# Tuning a nanobody against YedF

The starting design is a nanobody modelled against one face of YedF, a bacterial sulfurtransferase-like selenium metabolism protein. Its CDR2 and nearby framework cover a helix and a loop, while CDR3 lies along a strand.

Target sequence: MADTIKSGPFVIVVNEDKMGRGNAELGAVLIKAFMHTLAGQTQKPDVMIFYNTGVKLTVQGSEVLEDLKQLEGEGVQLLVCGTCLNYFEVKDKLAAGVVSNMYDIVETMSSAGRLLVP

Starting nanobody: QVQLVESGGGLVQAGGSLRLSCTASGRTSSIILAAWFRQAPGKEREFLATVNFNIDSTYYMDSVKGRFTISRDKGKNTVYLQMDSLKPEDTAVYYCTATLRSLIGVRYWGQGTQVTVSS

In silico complex, binder last:
């Protein structure tokens, strides 16, 4: 029964280096709290996707790198948009995750069984 | 399709050292990350350390930081866990894992190797 029910991955999309719209300074505090809380949860996503300014969270100097590295080690795949890394000129500074492309990103988002955008 | 085989476990006195190896075979060029876990009797499986093959970064949980070192030999398709200053609390079955590019939600596990630390 369970083997015949298609269940796509639990996907979290991180499209900015801030959580929520409105106050940018508060949003920067919130995304850090989100990442730390997520790393401590028992239930974790199968994959996290980073694009646009979200890729800045995955590079050297980011305050969330320890949380992201823990998530990655525990089995969460971190897909980081290569075009975005190139645009910001930080591809050589990637410190967590793997470089991905828009084809893999769209496929992952389209197949998600649960998709969350913070 | 990747197969992982751990080796190097055994019996060691407290304060001693062991080096675990995890050798991969099959489609090893697709591996993007390896990690070590352990499971003591009656406890849940515990994440210990990881190495990201793409950027060669490592991360350790606080329980083993400073005592354990994860490393890899790209030419041998092998990942190591150097365990120093071993304590009886480190007694467990140790597992290596591998994550492959583009296989979301799929993680390969070895069969495990027993480490026993006597007081």
């Amino acid at each position: 029964m369970a083997d015949t029910i298609k269940s796509g991955p639990f996907v979290i999309v991180v499209n900015e280096d801030k959580m929520g719209r409105g106050n940018a300074e508060l949003g920067a505090v919130l995304i850090k709290a989100f990442m730390h809380t997520l790393a401590g949860q028992t239930q974790k996503p199968d994959v996290m996707i980073f694009y646009n300014t979200g890729v800045k969270l995955t590079v050297q100097g980011s305050e969330v790198l320890e949380d992201l590295k823990q998530l990655e080690g525990e089995g969460v795949q971190l897909l980081v948009c290569g075009t975005c890394l190139n645009y910001f000129e930080v591809k050589d500074k990637l410190a967590a995750g793997v470089v991905s492309n828009m084809y893999d990103i769209v496929e992952t988002m389209s197949s998600a069984g649960r998709l969350l955008v913070p | 399709q990747v197969q992982l085989v751990e080796s190097g476990g055994g019996l060691v006195q407290a304060g001693g050292s062991l080096r675990l190896s995890c050798t991969a075979s099959g489609r090893t060029s697709s591996i993007i990350l390896a990690a070590w876990f352990r499971q003591a009797p009656g406890k849940e499986r515990e994440f210990l350390a990881t190495v990201n093959f793409n950027i060669d970064s490592t991360y350790y949980m606080d329980s083993v930081k400073g005592r354990f070192t994860i490393s890899r030999d790209k030419g041998k398709n092998t990942v190591y866990l150097q365990m120093d200053s071993l304590k009886p609390e480190d007694t467990a079955v140790y597992y290596c894992t591998a994550t492959l590019r583009s296989l979301i939600g799929v993680r390969y596990w070895g069969q495990g190797t027993q480490v026993t630390v006597s007081s």

Numbering runs sequentially along each chain, not by an antibody scheme. The binder's F47, T50, Y59 and M61 rest on the target helix spanning E66 to E74, and its N52 hydrogen-bonds to target E72 and the G97 backbone. Binder I55 covers the target's L94–A96 loop, while CDR3 gathers around target Q77.

All structures and effects on binding here come from computational prediction, not measurement. Mutations are always the binder's, and each variant is built on and compared with the incumbent, the best design so far.

## 1. What does Y59T + T99N + S102A do?

The modelled interaction gets much weaker. Y59 spans target E66, K69 and Q70, whereas the short threonine reaches only K69. N99 still meets target Q77, and A102 replaces a residue that hardly engages. Reduced helix coverage is a plausible cause.

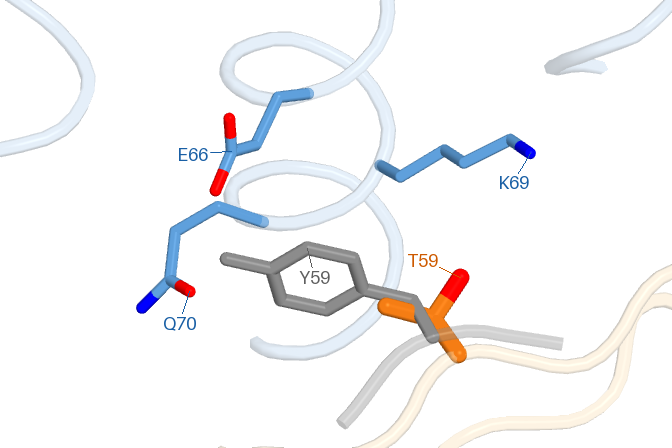
Y59T beside target E66, K69 and Q70, with the old side chain gray, the new one orange and target residues blue. Each close-up shows one of several predicted models, with close polar atoms joined by dashes; only those that persist from model to model count as bonds in the text.

## 2. How does Y59W + L100Y + I104A fare?

It is far inferior by the score. Tryptophan keeps the tyrosine's helix contacts, and Y100 finds no steady partner. Alanine gives up I104's packing against target P9, V47 and Q77, which may be the larger cost.

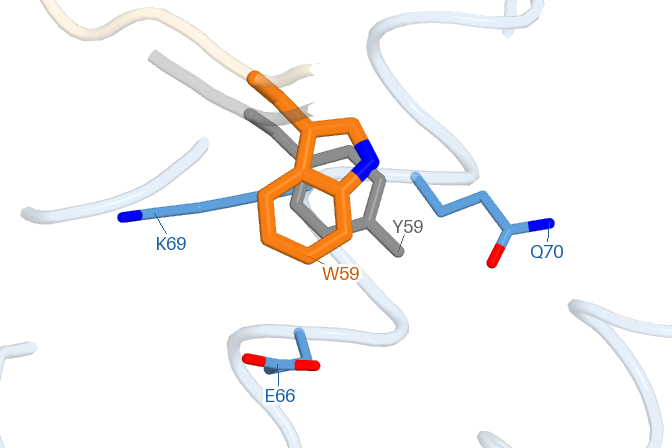
Y59W with target E66, K69 and Q70.

## 3. What happens with N52S + N54F?

This variant is expected to be a weaker binder. F54 gains packing against target L94, V98 and V99, but serine loses N52's hydrogen bonds to target E72 and G97. The added nonpolar surface apparently cannot replace those polar links.

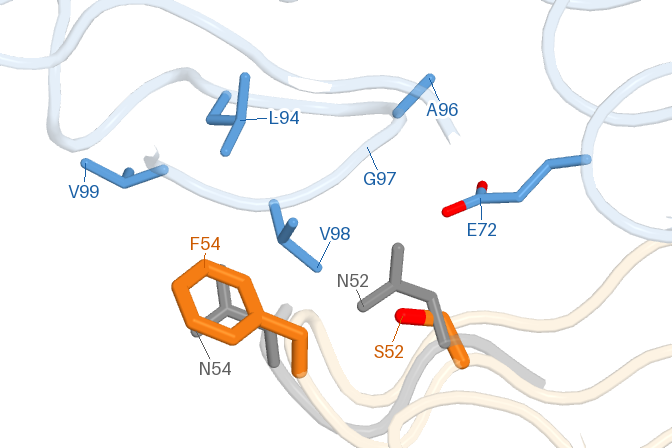
N52S + N54F with target E72, L94 and G97–V99.

## 4. Where does L33V + I55F lead?

The modelled interaction gets stronger, making this the incumbent. V33 still touches target E72, and F55 covers the same L94–A96 loop. Binder A35 now meets target G73 and Y59 hydrogen-bonds to Q70, although N52 loses its bond to G97. The fit may be snugger, but neither mutation can take sole credit.

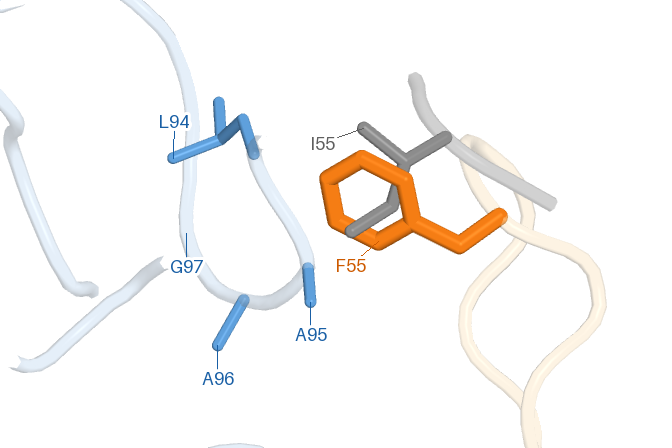
I55F beside target L94–G97.

## 5. What comes of F55V + Y59K?

The design is predicted to bind much more weakly. It adopts a different pose, with V55 at target T42 and K59 at E74. Shrinking one broad side chain and putting a charge in place of the other probably undermines the original seating.

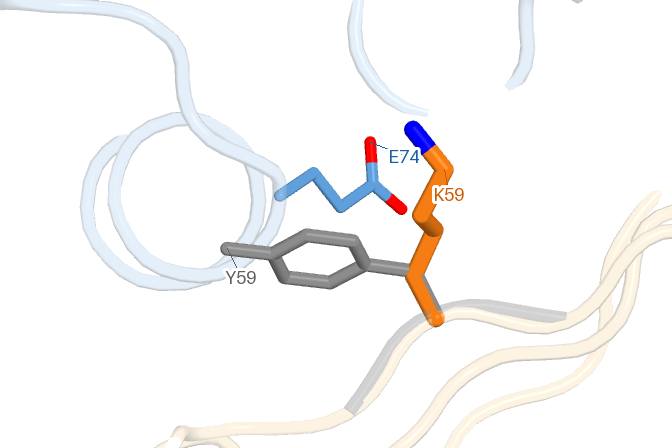
Y59K with target E74, the old binder laid onto the new pose.

## 6. How does N54D + F55I compare?

The score is essentially unchanged, and the incumbent stays. Position 54 remains marginal, while isoleucine covers the same loop as phenylalanine. Hydrogen bonds form to the target's G97 and A95 backbones as others to Q70 and Q77 disappear. The loop does not seem to need an aromatic ring.

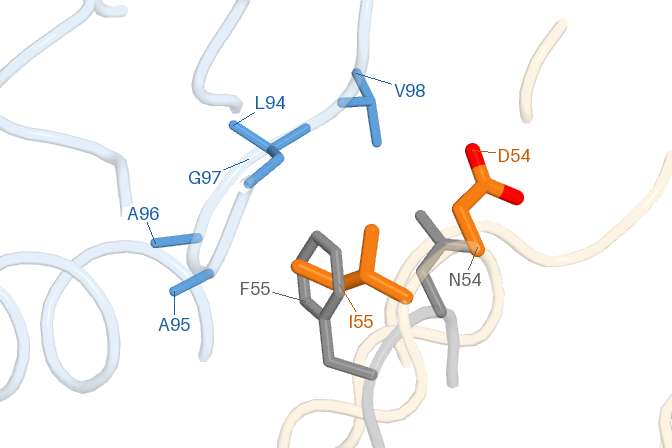
N54D + F55I alongside target L94–V98.

## 7. What is the effect of Y59K + T99N?

The modelled interaction weakens sharply. K59 forms a salt bridge with target E66 but loses the tyrosine's hydrogen bond to Q70, and N99 only grazes G75 and Q77. An exposed ion pair may be a poor substitute for a ring lying on the helix.

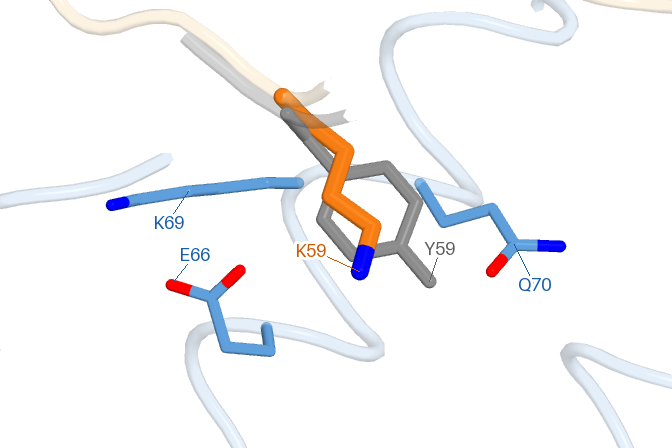
Y59K facing target E66, K69 and Q70.

## 8. What about F55M + R101T + V106A?

Predicted binding stays about level, so these mutations are not kept. The pose shifts, and M55 meets target K93 and A95. T101 loses the arginine's hydrogen bond to the target's V99 backbone, and A106 stays peripheral. New contacts, including binder F37 against target E74, may offset the losses.

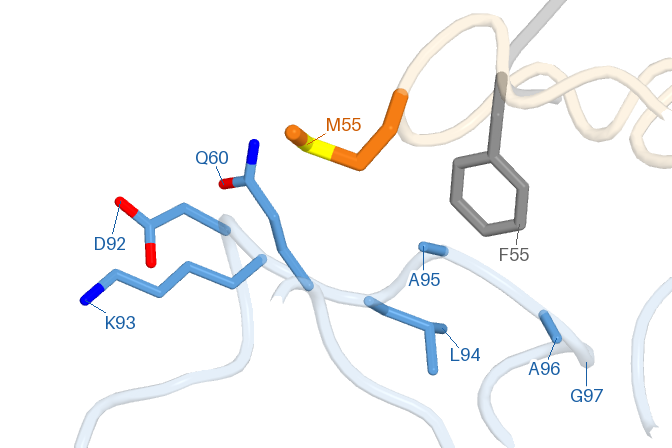
F55M near target D92–G97.

## 9. How does T50V + S57R + R107V turn out?

It is far inferior by the score, and the model cannot place it reliably. In the incumbent, T50 sits against target G73, S57 is marginal, and R107 makes a salt bridge with target D3 and a hydrogen bond to the E74 backbone. Valine's side chain can make neither bond, one possible explanation.

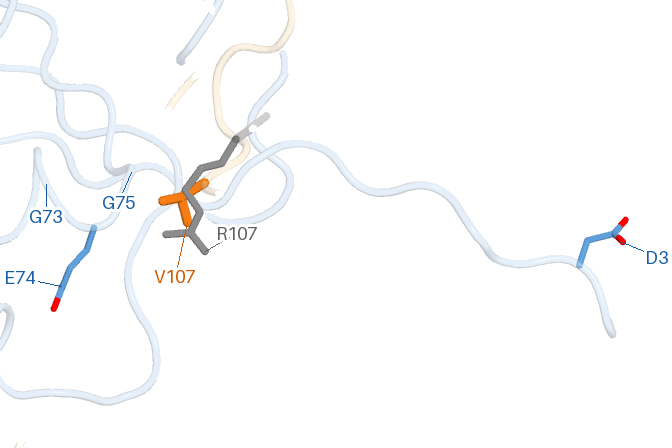
R107V with target D3 and G73–G75.

## 10. What follows from F55I + T99N + L103R?

This variant is expected to be a stronger binder and becomes the incumbent. I55 keeps the loop covered, while binder N52 and S57 hydrogen-bond to the target's G97 and A95 backbones. N99 and R103 only brush target Q77, so their contacts do not explain the gain. T99N's presence here suggests that replacing Y59 is the likelier problem in variants 1 and 7.

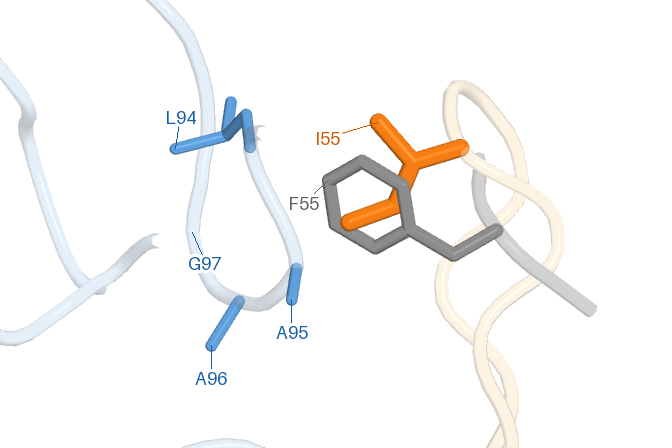
F55I against target L94–G97.

## 11. What does N52D + I55T change?

The modelled interaction becomes much weaker. Aspartate puts a negative charge beside target E72, where asparagine donates a hydrogen bond. T55 retains only a glancing contact with target L94. Repulsion and lost packing probably both contribute.

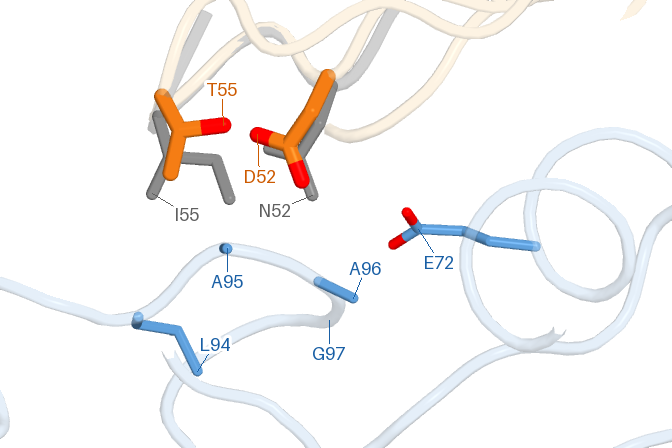
N52D + I55T with target E72 and L94–G97.

## 12. How does N99D + I104L + G105D perform?

Predicted binding falls steeply. D99 and the L104 backbone gain hydrogen bonds to target Q77, but position 105 loses its own. L104 also packs against target V98 instead of the target's D104. Extra negative charge near an acidic surface, or lost glycine flexibility, could be responsible.

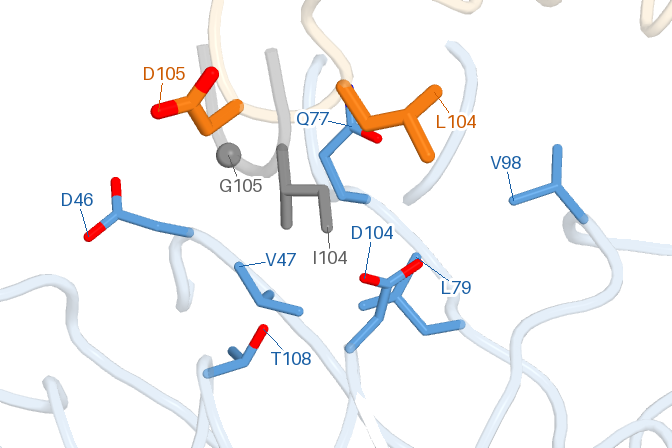
I104L + G105D near target Q77, V98 and D104.

## 13. What results from I55V + G105V + R107F?

The design is expected to be a far weaker binder, with no dependable pose. Valine shortens the side chain covering the target loop and replaces G105, whose backbone bonds to target Q77. Phenylalanine cannot reproduce R107's hydrogen bonds to the target's E72 and G73 backbones. Any of these could matter.

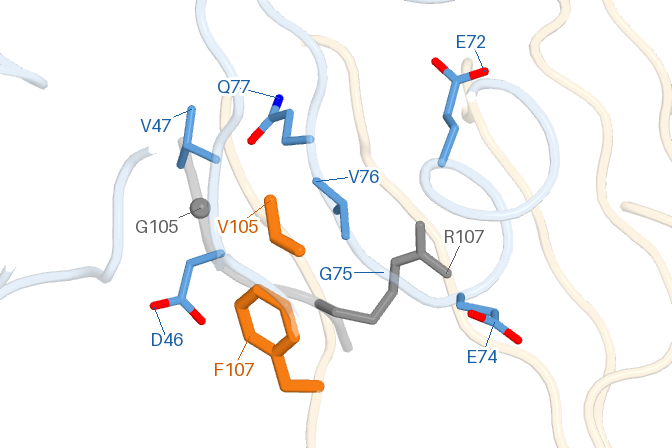
G105V + R107F near target E72 and E74–Q77, with the variant laid onto the earlier design's pose.

## 14. Where does I32F + I55F + V106I land?

It is inferior by the score. F32 still meets target V98, F55 still covers the loop, and I106 has no steady contact. Binder I104 and G105 lose their links to target D104 and Q77. Since F55 is accommodated in variant 4, the surrounding mutations may be what unsettles CDR3.

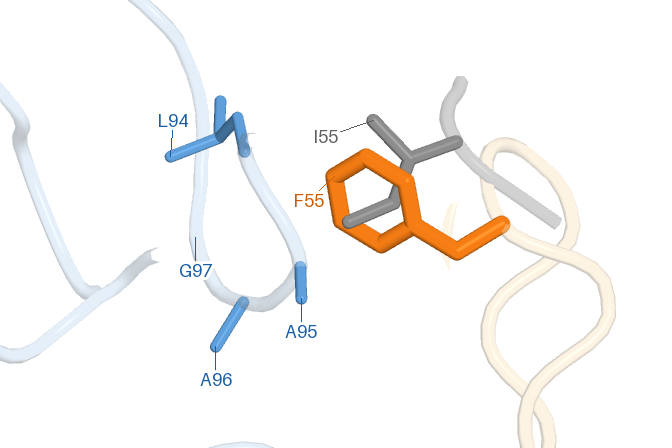
I55F next to target L94–G97.

## 15. What happens with T50H + N52K + I55D?

The modelled interaction is much weaker, and no convincing pose emerges. Histidine adds bulk against target G73, lysine replaces the amide bridging E72 and G97, and aspartate brings charge to a nonpolar patch. CDR2 probably no longer matches the surface.

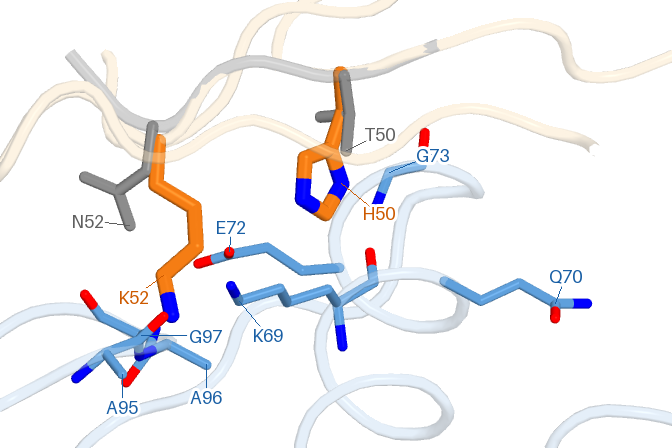
T50H + N52K near target E72, G73 and G97, with the variant laid onto the earlier design's pose.

## 16. What does I32T + R101S do?

The score barely moves, leaving the incumbent in place. T32 preserves the contact with target V98, and neither arginine nor serine at 101 steadily touches the target. Both positions appear to tolerate smaller polar residues.

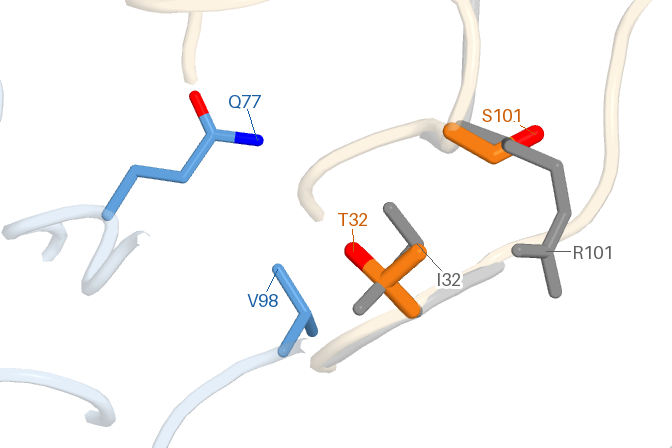
I32T + R101S with target Q77 and V98.

## 17. How does N99H + I104Y + G105M fare?

It is expected to be a weaker binder. H99 packs against target G75 and Y104 hydrogen-bonds to target E107. However, M105 loses the backbone bond to target Q77, and binder R107 swaps its bond to E72 for one to E74. The bulkier CDR3 may sit less comfortably on the strand.

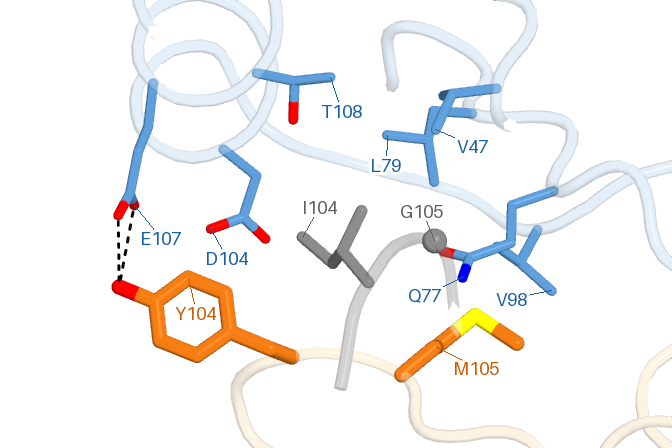
I104Y + G105M near target Q77, D104 and E107.

## What YedF wants from a binder

The best design overall is variant 10, which is superior to the start by the score. It carries L33V + T99N + L103R, with position 55 back at isoleucine.

Final nanobody: QVQLVESGGGLVQAGGSLRLSCTASGRTSSIIVAAWFRQAPGKEREFLATVNFNIDSTYYMDSVKGRFTISRDKGKNTVYLQMDSLKPEDTAVYYCTANLRSRIGVRYWGQGTQVTVSS

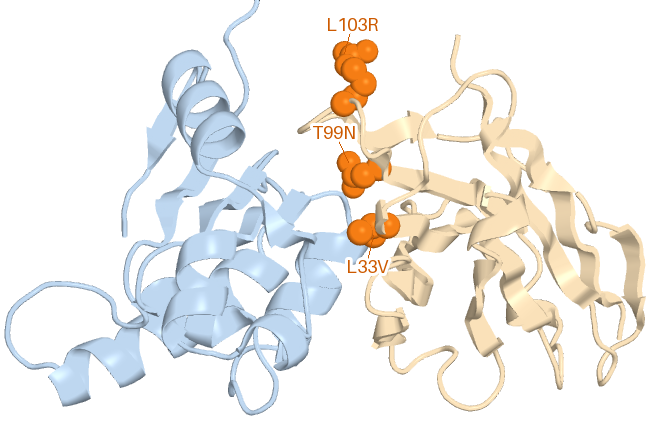
The final complex, with the target pale blue, the binder pale orange and side chains that differ from the start as orange spheres.

Every variant combines mutations, so preferences at single positions are inferences. Along the target's E66–E74 helix, the predictions favor tyrosine at binder position 59, supported by F47 and M61, with compact residues at 33, 35 and 50 near E72 and G73. They favor a neutral asparagine at 52 to hydrogen-bond with target E72 and G97, and a substantial hydrophobe at 55, such as isoleucine or phenylalanine, over the L94–A96 loop.

In CDR3, they favor keeping I104 for packing, G105 for its backbone bond to target Q77, and R107 to engage backbone at the helix end. Binder positions 32, 54 and 101 look more forgiving.

The changes they argue against are negative charge beside target E72, small or polar residues at 55, a side chain at 105, and giving up Y59, even for a salt bridge.